# Fitting a minibinder to a bacterial site-specific integrase

The binder covers a mostly helical surface of a bacterial site-specific integrase, where a patch of methionine and aromatic side chains lies among many charged residues. The minibinder itself has 63 residues arranged in four helices.

Target sequence: MATASRYSLNKNKYLLAPEQERLRKILTDFQDKDPRNCLIMWVALRTGARAQEVLNLQKADLNSYDESIFIRGLKNSNDREIPIHSDIFARLHRFAEQQSGTKLFDISYNRLYQVWEMYRPVPKKFHSLRHTFAIELYQKTKDLRLVQVALGHRNIANTMVYADYVYSQQELRKLIL

Starting binder sequence: MSEEERIQREIDEAIDRYFEGREFKSEEEVEAFRERLGGPSLQEVLLRELFPEYLEEYRRRRR

Computed backbone of the complex, before any changes:
């Protein structure tokens, strides 16, 4: 029976701060050697996009004016546009110019699983990158509606799991009192 | 072919060799195969085969 508390399971489903630092260091070290695969990981980490959403990206989805990525939602998700740090966007834009077709990342889902095995800092699923994005965004903004929009959630109930992990008693005292 | 395209192809070939050309349906299958395989990480294999000048730094960081 899968009765573990949501708090307990979610801790194993996202990257802790040291694990995030380890991933960023790995990607920084390899991004000049293996730009395609490292950019896939950067995009997932920085946008919270699902694996299939990342693999569906097209070169035209890059918005150079805003330095943002347009993410087309899957069947149960909304489209959204997520801004990206300038240095990562510049790398992504240069990579896109080198691709001959319309797809940004022309790899299979099978290859994505193999690439994640290569780069992951800990034995957590690729989807942990999305949870990490959501948790960090909620912790920074305390705005669950913003997180809902950024993740493309049509039902706020799916987003509410991230609210449960942010409020300490000290924070509650600040907010209530 | 550009240098970038050649390196990308070599990386894909190294990944294929490491996973013995298998197709996986899930992350769990990749994990299970990797655990049975043992030995050095794919990162270490990739550095050894394609970027040996960075291998010593990689090993130093993994300690």
């Amino acid at each position: 029976m899968a009765t573990a508390s949501r708090y307990s399971l979610n801790k194993n489903k996202y990257l802790l701060a040291p694990e995030q630092e380890r991933l960023r260091k790995i990607l920084t070290d390899f991004q000049d050697k293996d730009p395609r695969n490292c950019l896939i990981m950067w995009v997932a980490l920085r946008t919270g996009a699902r694996a299939q959403e990342v693999l569906n990206l097209q070169k035209a989805d890059l918005n150079s004016y805003d330095e943002s990525i347009f993410i087309r939602g899957l069947k149960n998700s909304n489209d959204r546009e997520i801004p990206i740090h300038s240095d990562i966007f510049a790398r992504l834009h240069r990579f896109a110019e080198q691709q001959s077709g319309t797809k940004l990342f022309d790899i299979s889902y099978n290859r994505l699983y193999q690439v994640w095995e290569m780069y992951r800092p800990v034995p957590k699923k690729f989807h942990s990158l999305r949870h990490t994005f959501a948790i960090e965004l909620y912790q920074k903004t305390k705005d669950l509606r913003l997180v809902q929009v950024a993740l493309g959630h049509r039902n706020i109930a799916n987003t509410m799991v991230y609210a449960d992990y942010v409020y300490s008693q000290q924070e509650l005292r600040k907010l209530i009192l | 072919m550009s240098e970038e395209e050649r390196i990308q192809r070599e990386i894909d070939e190294a990944i294929d060799r490491y996973f013995e050309g298998r197709e996986f349906k899930s992350e769990e299958e990749v994990e299970a195969f990797r655990e049975r395989l043992g030995g050095p990480s794919l990162q270490e294999v990739l550095l050894r085969e394609l970027f040996p000048e960075y291998l010593e730094e990689y090993r130093r960081r993994r300690r």

However plausible, all structures and binding effects described here are computed, not measured. Each mutant is made from and compared with the reference, the best design so far, which is initially the starting binder.

## Helix 2 and the loop before it

F24S/S26W/E27Q/V30I is a far poorer predicted binder. In the reference, binder F24 rests against target Q114, while binder E27 and V30 share target Y113. The mutant cannot be placed reliably on the target, so its contacts offer no explanation.

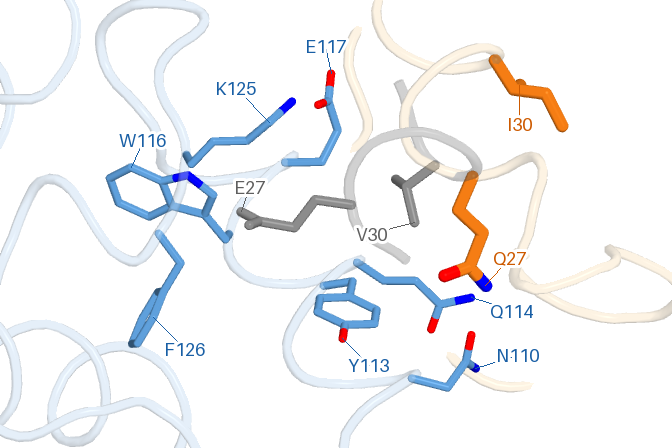
E27Q and V30I overlaid on the reference pose near target Y113, E117 and K125, with old side chains gray, new ones orange and target residues blue. Each close-up shows one of several predicted models, with close polar atoms joined by dashes; a bond that most other predictions lack is treated as absent in the text.

With I11H/E27Q/R62F, predicted binding is weaker. Binder I11 lies against target D34, which histidine only grazes. Binder Q27 exchanges target K125 and F126 for W116 and E117, and the salt bridge from binder E31 to target K125 disappears. Either site could be responsible, whereas position 62 makes no lasting contact in either form.

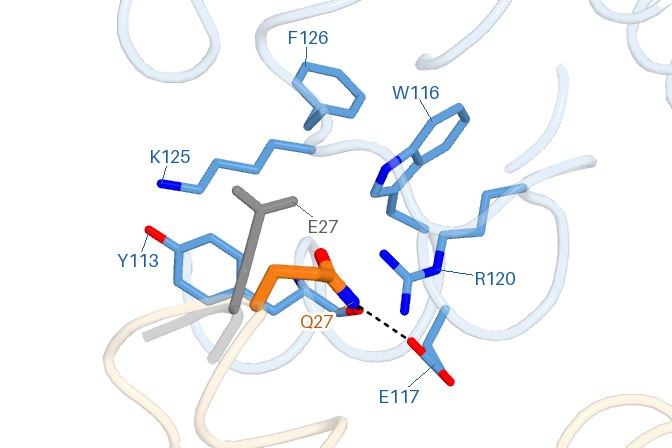
E27Q among target Y113, W116, E117, K125 and F126.

## Helix 3 and the surrounding contacts

Q43W makes predicted binding stronger. The helix 3 glutamine touches target M118 and hydrogen-bonds to its backbone. Tryptophan gives up that bond but spreads across target I26, F30, M118 and Y119, and burying this nonpolar patch probably repays the loss. This mutant becomes the reference.

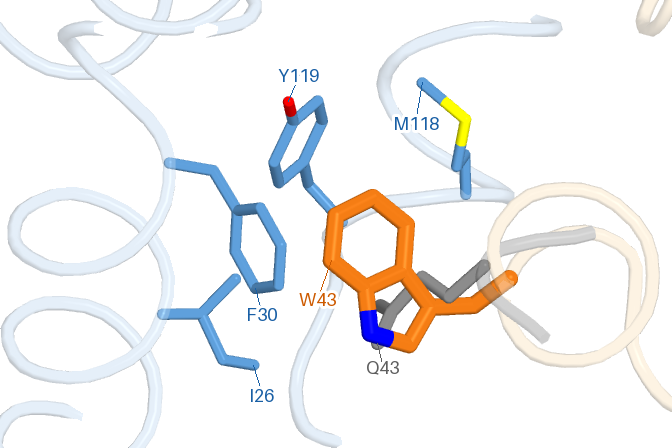
Q43W beside target I26, F30, M118 and Y119.

The modelled interface deteriorates sharply with S26W/E27M/E28W/F51E. The mutations remove two acidic side chains next to target K125, along with the ring that leans on target K33. These losses may all matter, but no dependable pose emerges to distinguish them.

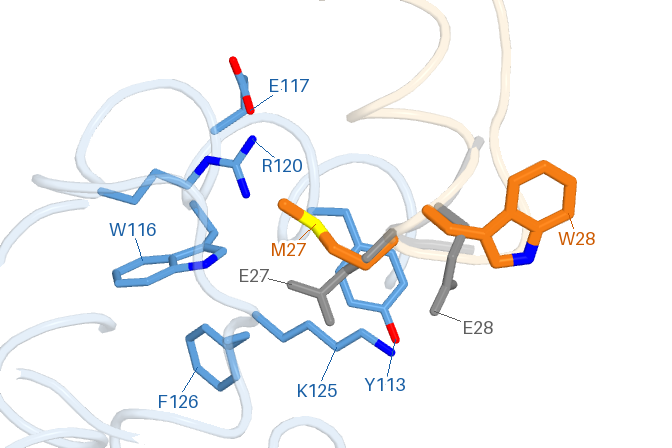
E27M and E28W with target Y113, K125 and F126.

L42T gives a poorer predicted binder. Like the leucine it replaces in helix 3, threonine touches target M118, and it adds a hydrogen bond to target E117. Meanwhile, binder W43 loses target I26. Leucine probably fits M118 better, and a new hydrogen bond need not be a net gain when both partners must shed water to form it.

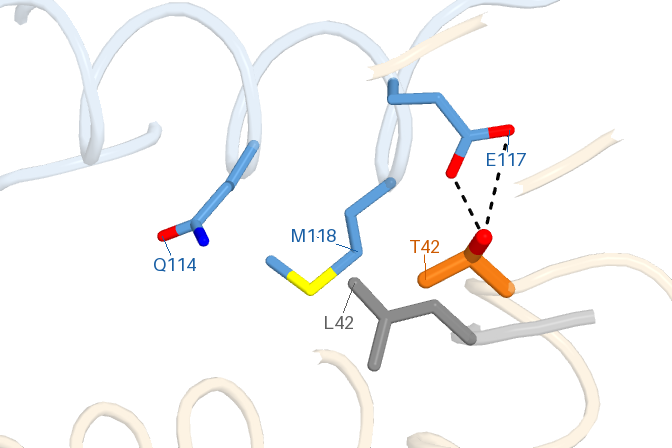
L42T near target Q114, E117 and M118.

After F24R, predicted binding is much weaker. In the reference, this loop residue hydrogen-bonds to target N110 through its backbone, as arginine could also do in principle. That contact therefore does not explain why the mutant has no reliable pose. The phenyl ring may help hold the loop in shape.

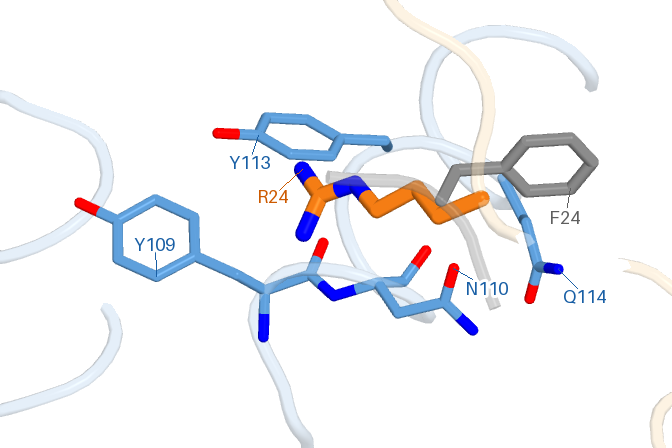
F24R superimposed on the reference pose near target N110, Y113 and Q114.

## Helices 1 and 2 at the charged surface

For I11H/D12E/E27M/W43F, the modelled interface deteriorates greatly. Binder D12 forms salt bridges with target R36 and R111 in the reference, and glutamate keeps the charge but changes the reach. The other mutations alter side chains facing target D34, K125 and the nonpolar patch. With the mutant's placement uncertain, none can be singled out.

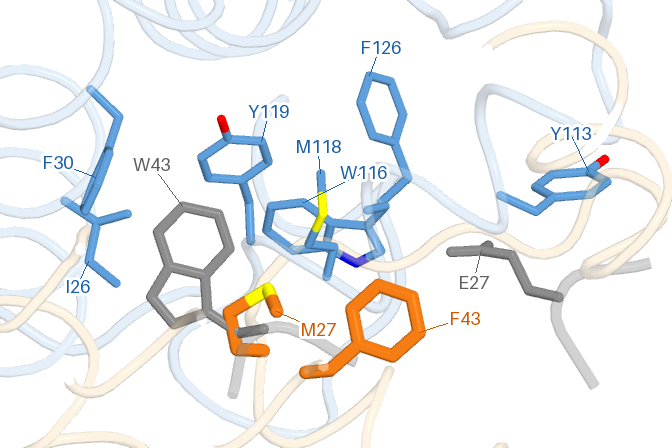
E27M and W43F on the reference pose, with target F30, Y113, M118 and F126.

Q8M/F19E/K25L/E57H is a much poorer predicted binder. In helix 1 of the reference, Q8 meets target R36 and F19 covers target Q114. Replacing that ring with a carboxylate could be costly, although there is no trustworthy model of the new contacts to support this.

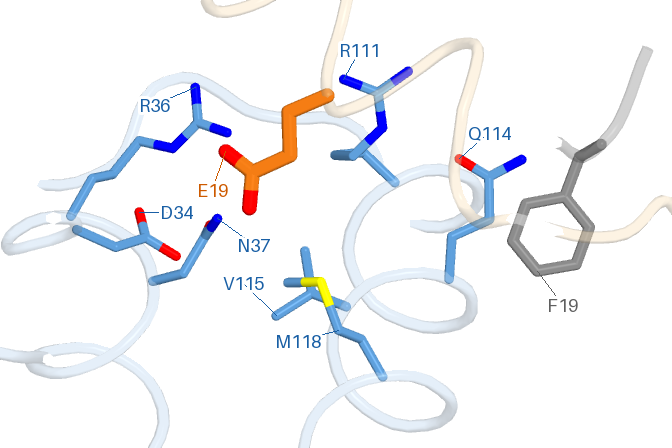
F19E laid onto the reference pose near target R111, Q114 and M118.

I15R/E27V/E31W/Y54D leaves predicted binding far weaker. Binder I15 normally nestles against target R111, Q114 and M118, where an arginine might be repelled by R111. The mutations also remove the charge that pairs binder E31 with target R120, and the Y54 ring that meets target F30 and K33. No convincing pose results.

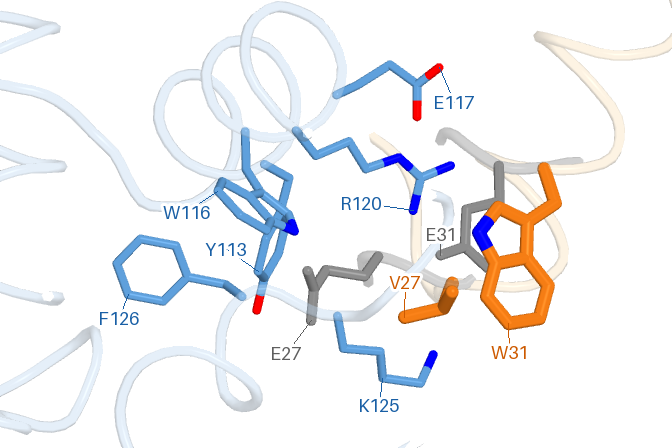
E27V and E31W overlaid on the reference pose beside target Y113, R120 and K125.

With E4A/E23R/V30A/E31Q, the modelled interface deteriorates markedly. Binder R23 gains contact with target N110, but shortening V30 loses target Y113 and E117. At binder position 31, the salt bridge to target R120 becomes a hydrogen bond. The missing valine packing is a plausible cause, though it is not tested alone.

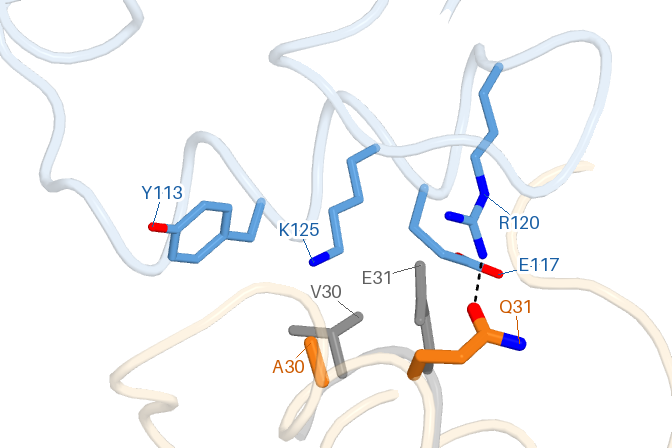
V30A and E31Q with target Y113, E117, R120 and K125.

E31Q/W43M/R62A is a better predicted binder and becomes the reference. Binder Q31 loses the salt bridge to target R120, M43 keeps target F30, M118 and Y119 but not I26, and position 62 stays out of steady contact. Elsewhere, binder F24 regains target Q114, while Y54 loses target F30. The contacts do not readily explain the gain, but they suggest that the R120 bridge and the I26 contact are dispensable.

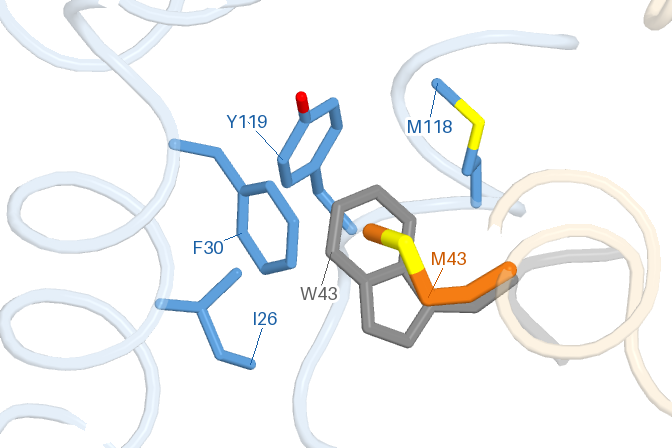
W43M beside target I26, F30, M118 and Y119.

## Around target M118 and out to the rim

Predicted binding is weaker with L42F. Both side chains lie against target M118, so the contacts reveal no cause. Since threonine also falls short here, the site may prefer the size and aliphatic shape of leucine.

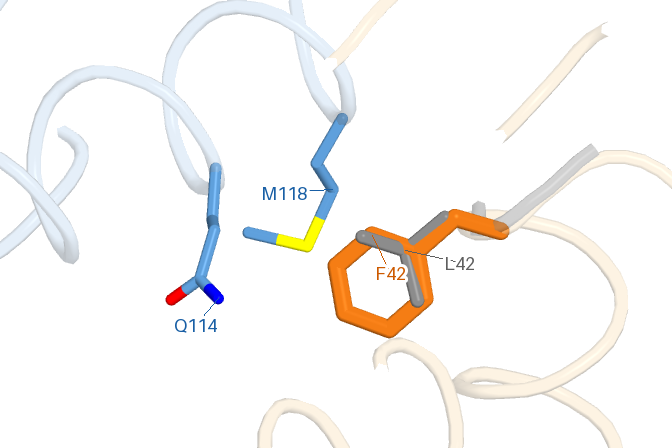
L42F next to target Q114 and M118.

Q8F/D12I/Q31R/L42D yields a far poorer predicted binder. Isoleucine cannot reproduce the salt bridges from binder D12 to target R36 and R111. In the reference pose, binder R31 would also approach the like-charged target R120, and D42 would set a charge against target M118. Each is only a possible penalty, as the mutant finds no reliable placement.

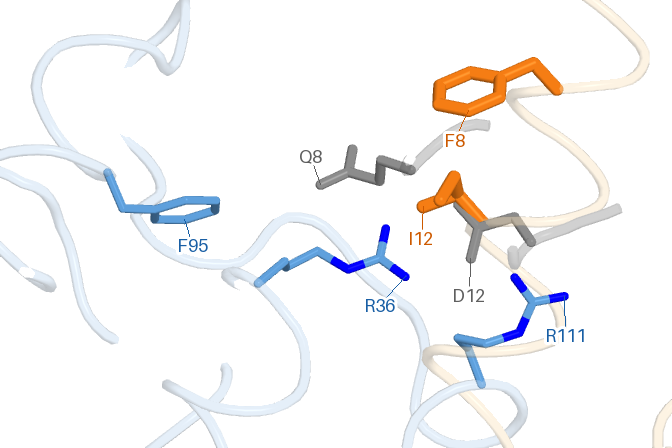
Q8F and D12I superimposed on the reference pose near target R36, F95 and R111.

E4Y/F19I/F24V/E28D makes predicted binding much weaker. Binder Y4 reaches target P35 and I19 retains target Q114, but V24 and D28 lose their contacts. The binder shifts, and its E27 lets go of target Y113, K125 and the backbone of F126. This again fits a structural role for F24, without isolating it.

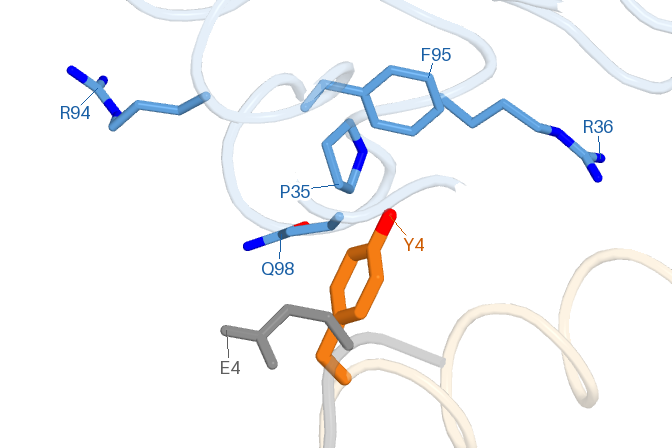
E4Y near target P35, R36 and F95.

The modelled interface improves with E4A/I7N/E28D/R61E, and these mutations are carried forward. In helix 1, A4 touches target P35 and N7 hydrogen-bonds to the backbone of target K33. Binder D28 preserves the salt bridge to target K125. In helix 4, R61 pairs with target D29 but sits close to the positive K25, whereas E61 pairs with K25 itself. The charge reversal may help, although its share is unknown.

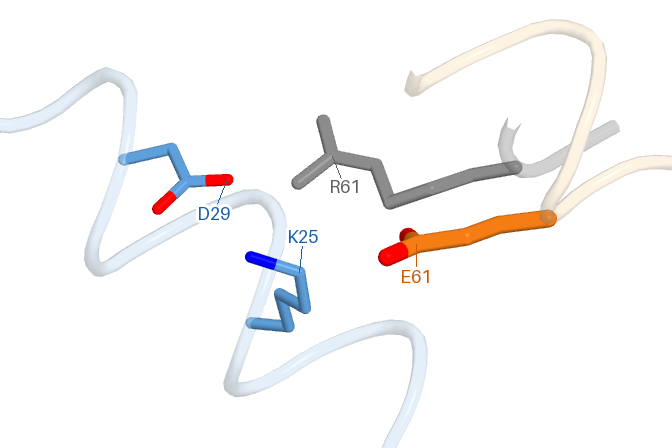
R61E with target K25 and D29.

For A4V/I11N/F24N/M43V, predicted binding is far weaker. Binder I11 and M43 both cover target M118 in the reference, and the mutations make one polar and the other shorter. The loop also loses its F24 ring. Reduced nonpolar packing is a reasonable inference, but the pose is too uncertain to show it.

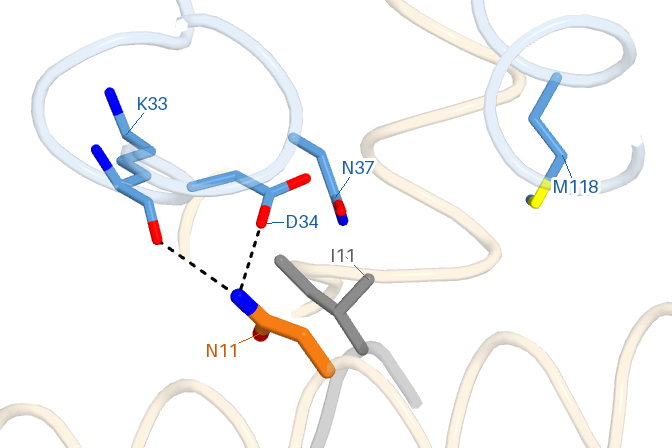
I11N on the reference pose near target K33, D34, N37 and M118.

## What the integrase surface asks of a binder

The best design overall carries E4A/I7N/E28D/E31Q/Q43M/R61E/R62A, and its predicted binding is far stronger than that of the starting binder.

Final sequence: MSEAERNQREIDEAIDRYFEGREFKSEDEVQAFRERLGGPSLMEVLLRELFPEYLEEYRREAR

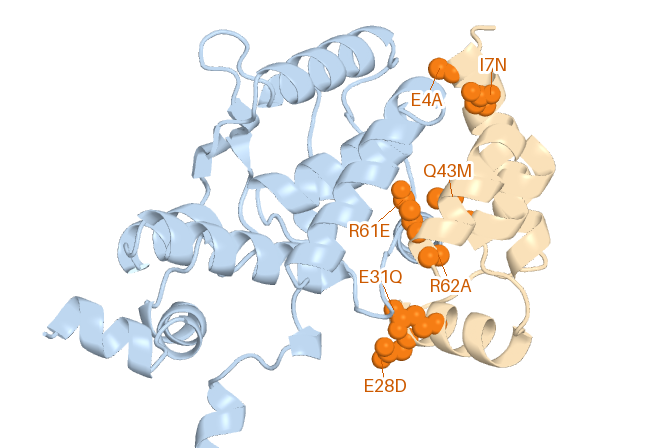
The final complex, with the target pale blue, the binder pale orange and side chains that differ from the start as orange spheres.

The predictions favor nonpolar cover for target F30, M118 and Y119, supplied by binder I11, I15, L42, M43, L46, L47 and Y54. Single mutations give the clearest evidence: leucine is preferred to threonine or phenylalanine at position 42, and tryptophan to glutamine at 43, where methionine also serves in combination with other changes.

Around this patch, the favored models match basic target residues with acidic binder side chains. Binder D12 pairs with target R36 and R111, D16 with R111, D28 with K125, and E57 and E61 with K25. They also keep binder F24 in the loop, F19 against target Q114, and E27 and V30 against target Y113, although of these only F24 is tested alone.

The predictions argue against replacing F24 and, more tentatively, against placing charges at nonpolar positions or removing the acids at 12 and 27. They do not reward every added hydrogen bond or larger side chain, so preserving the existing fit comes first.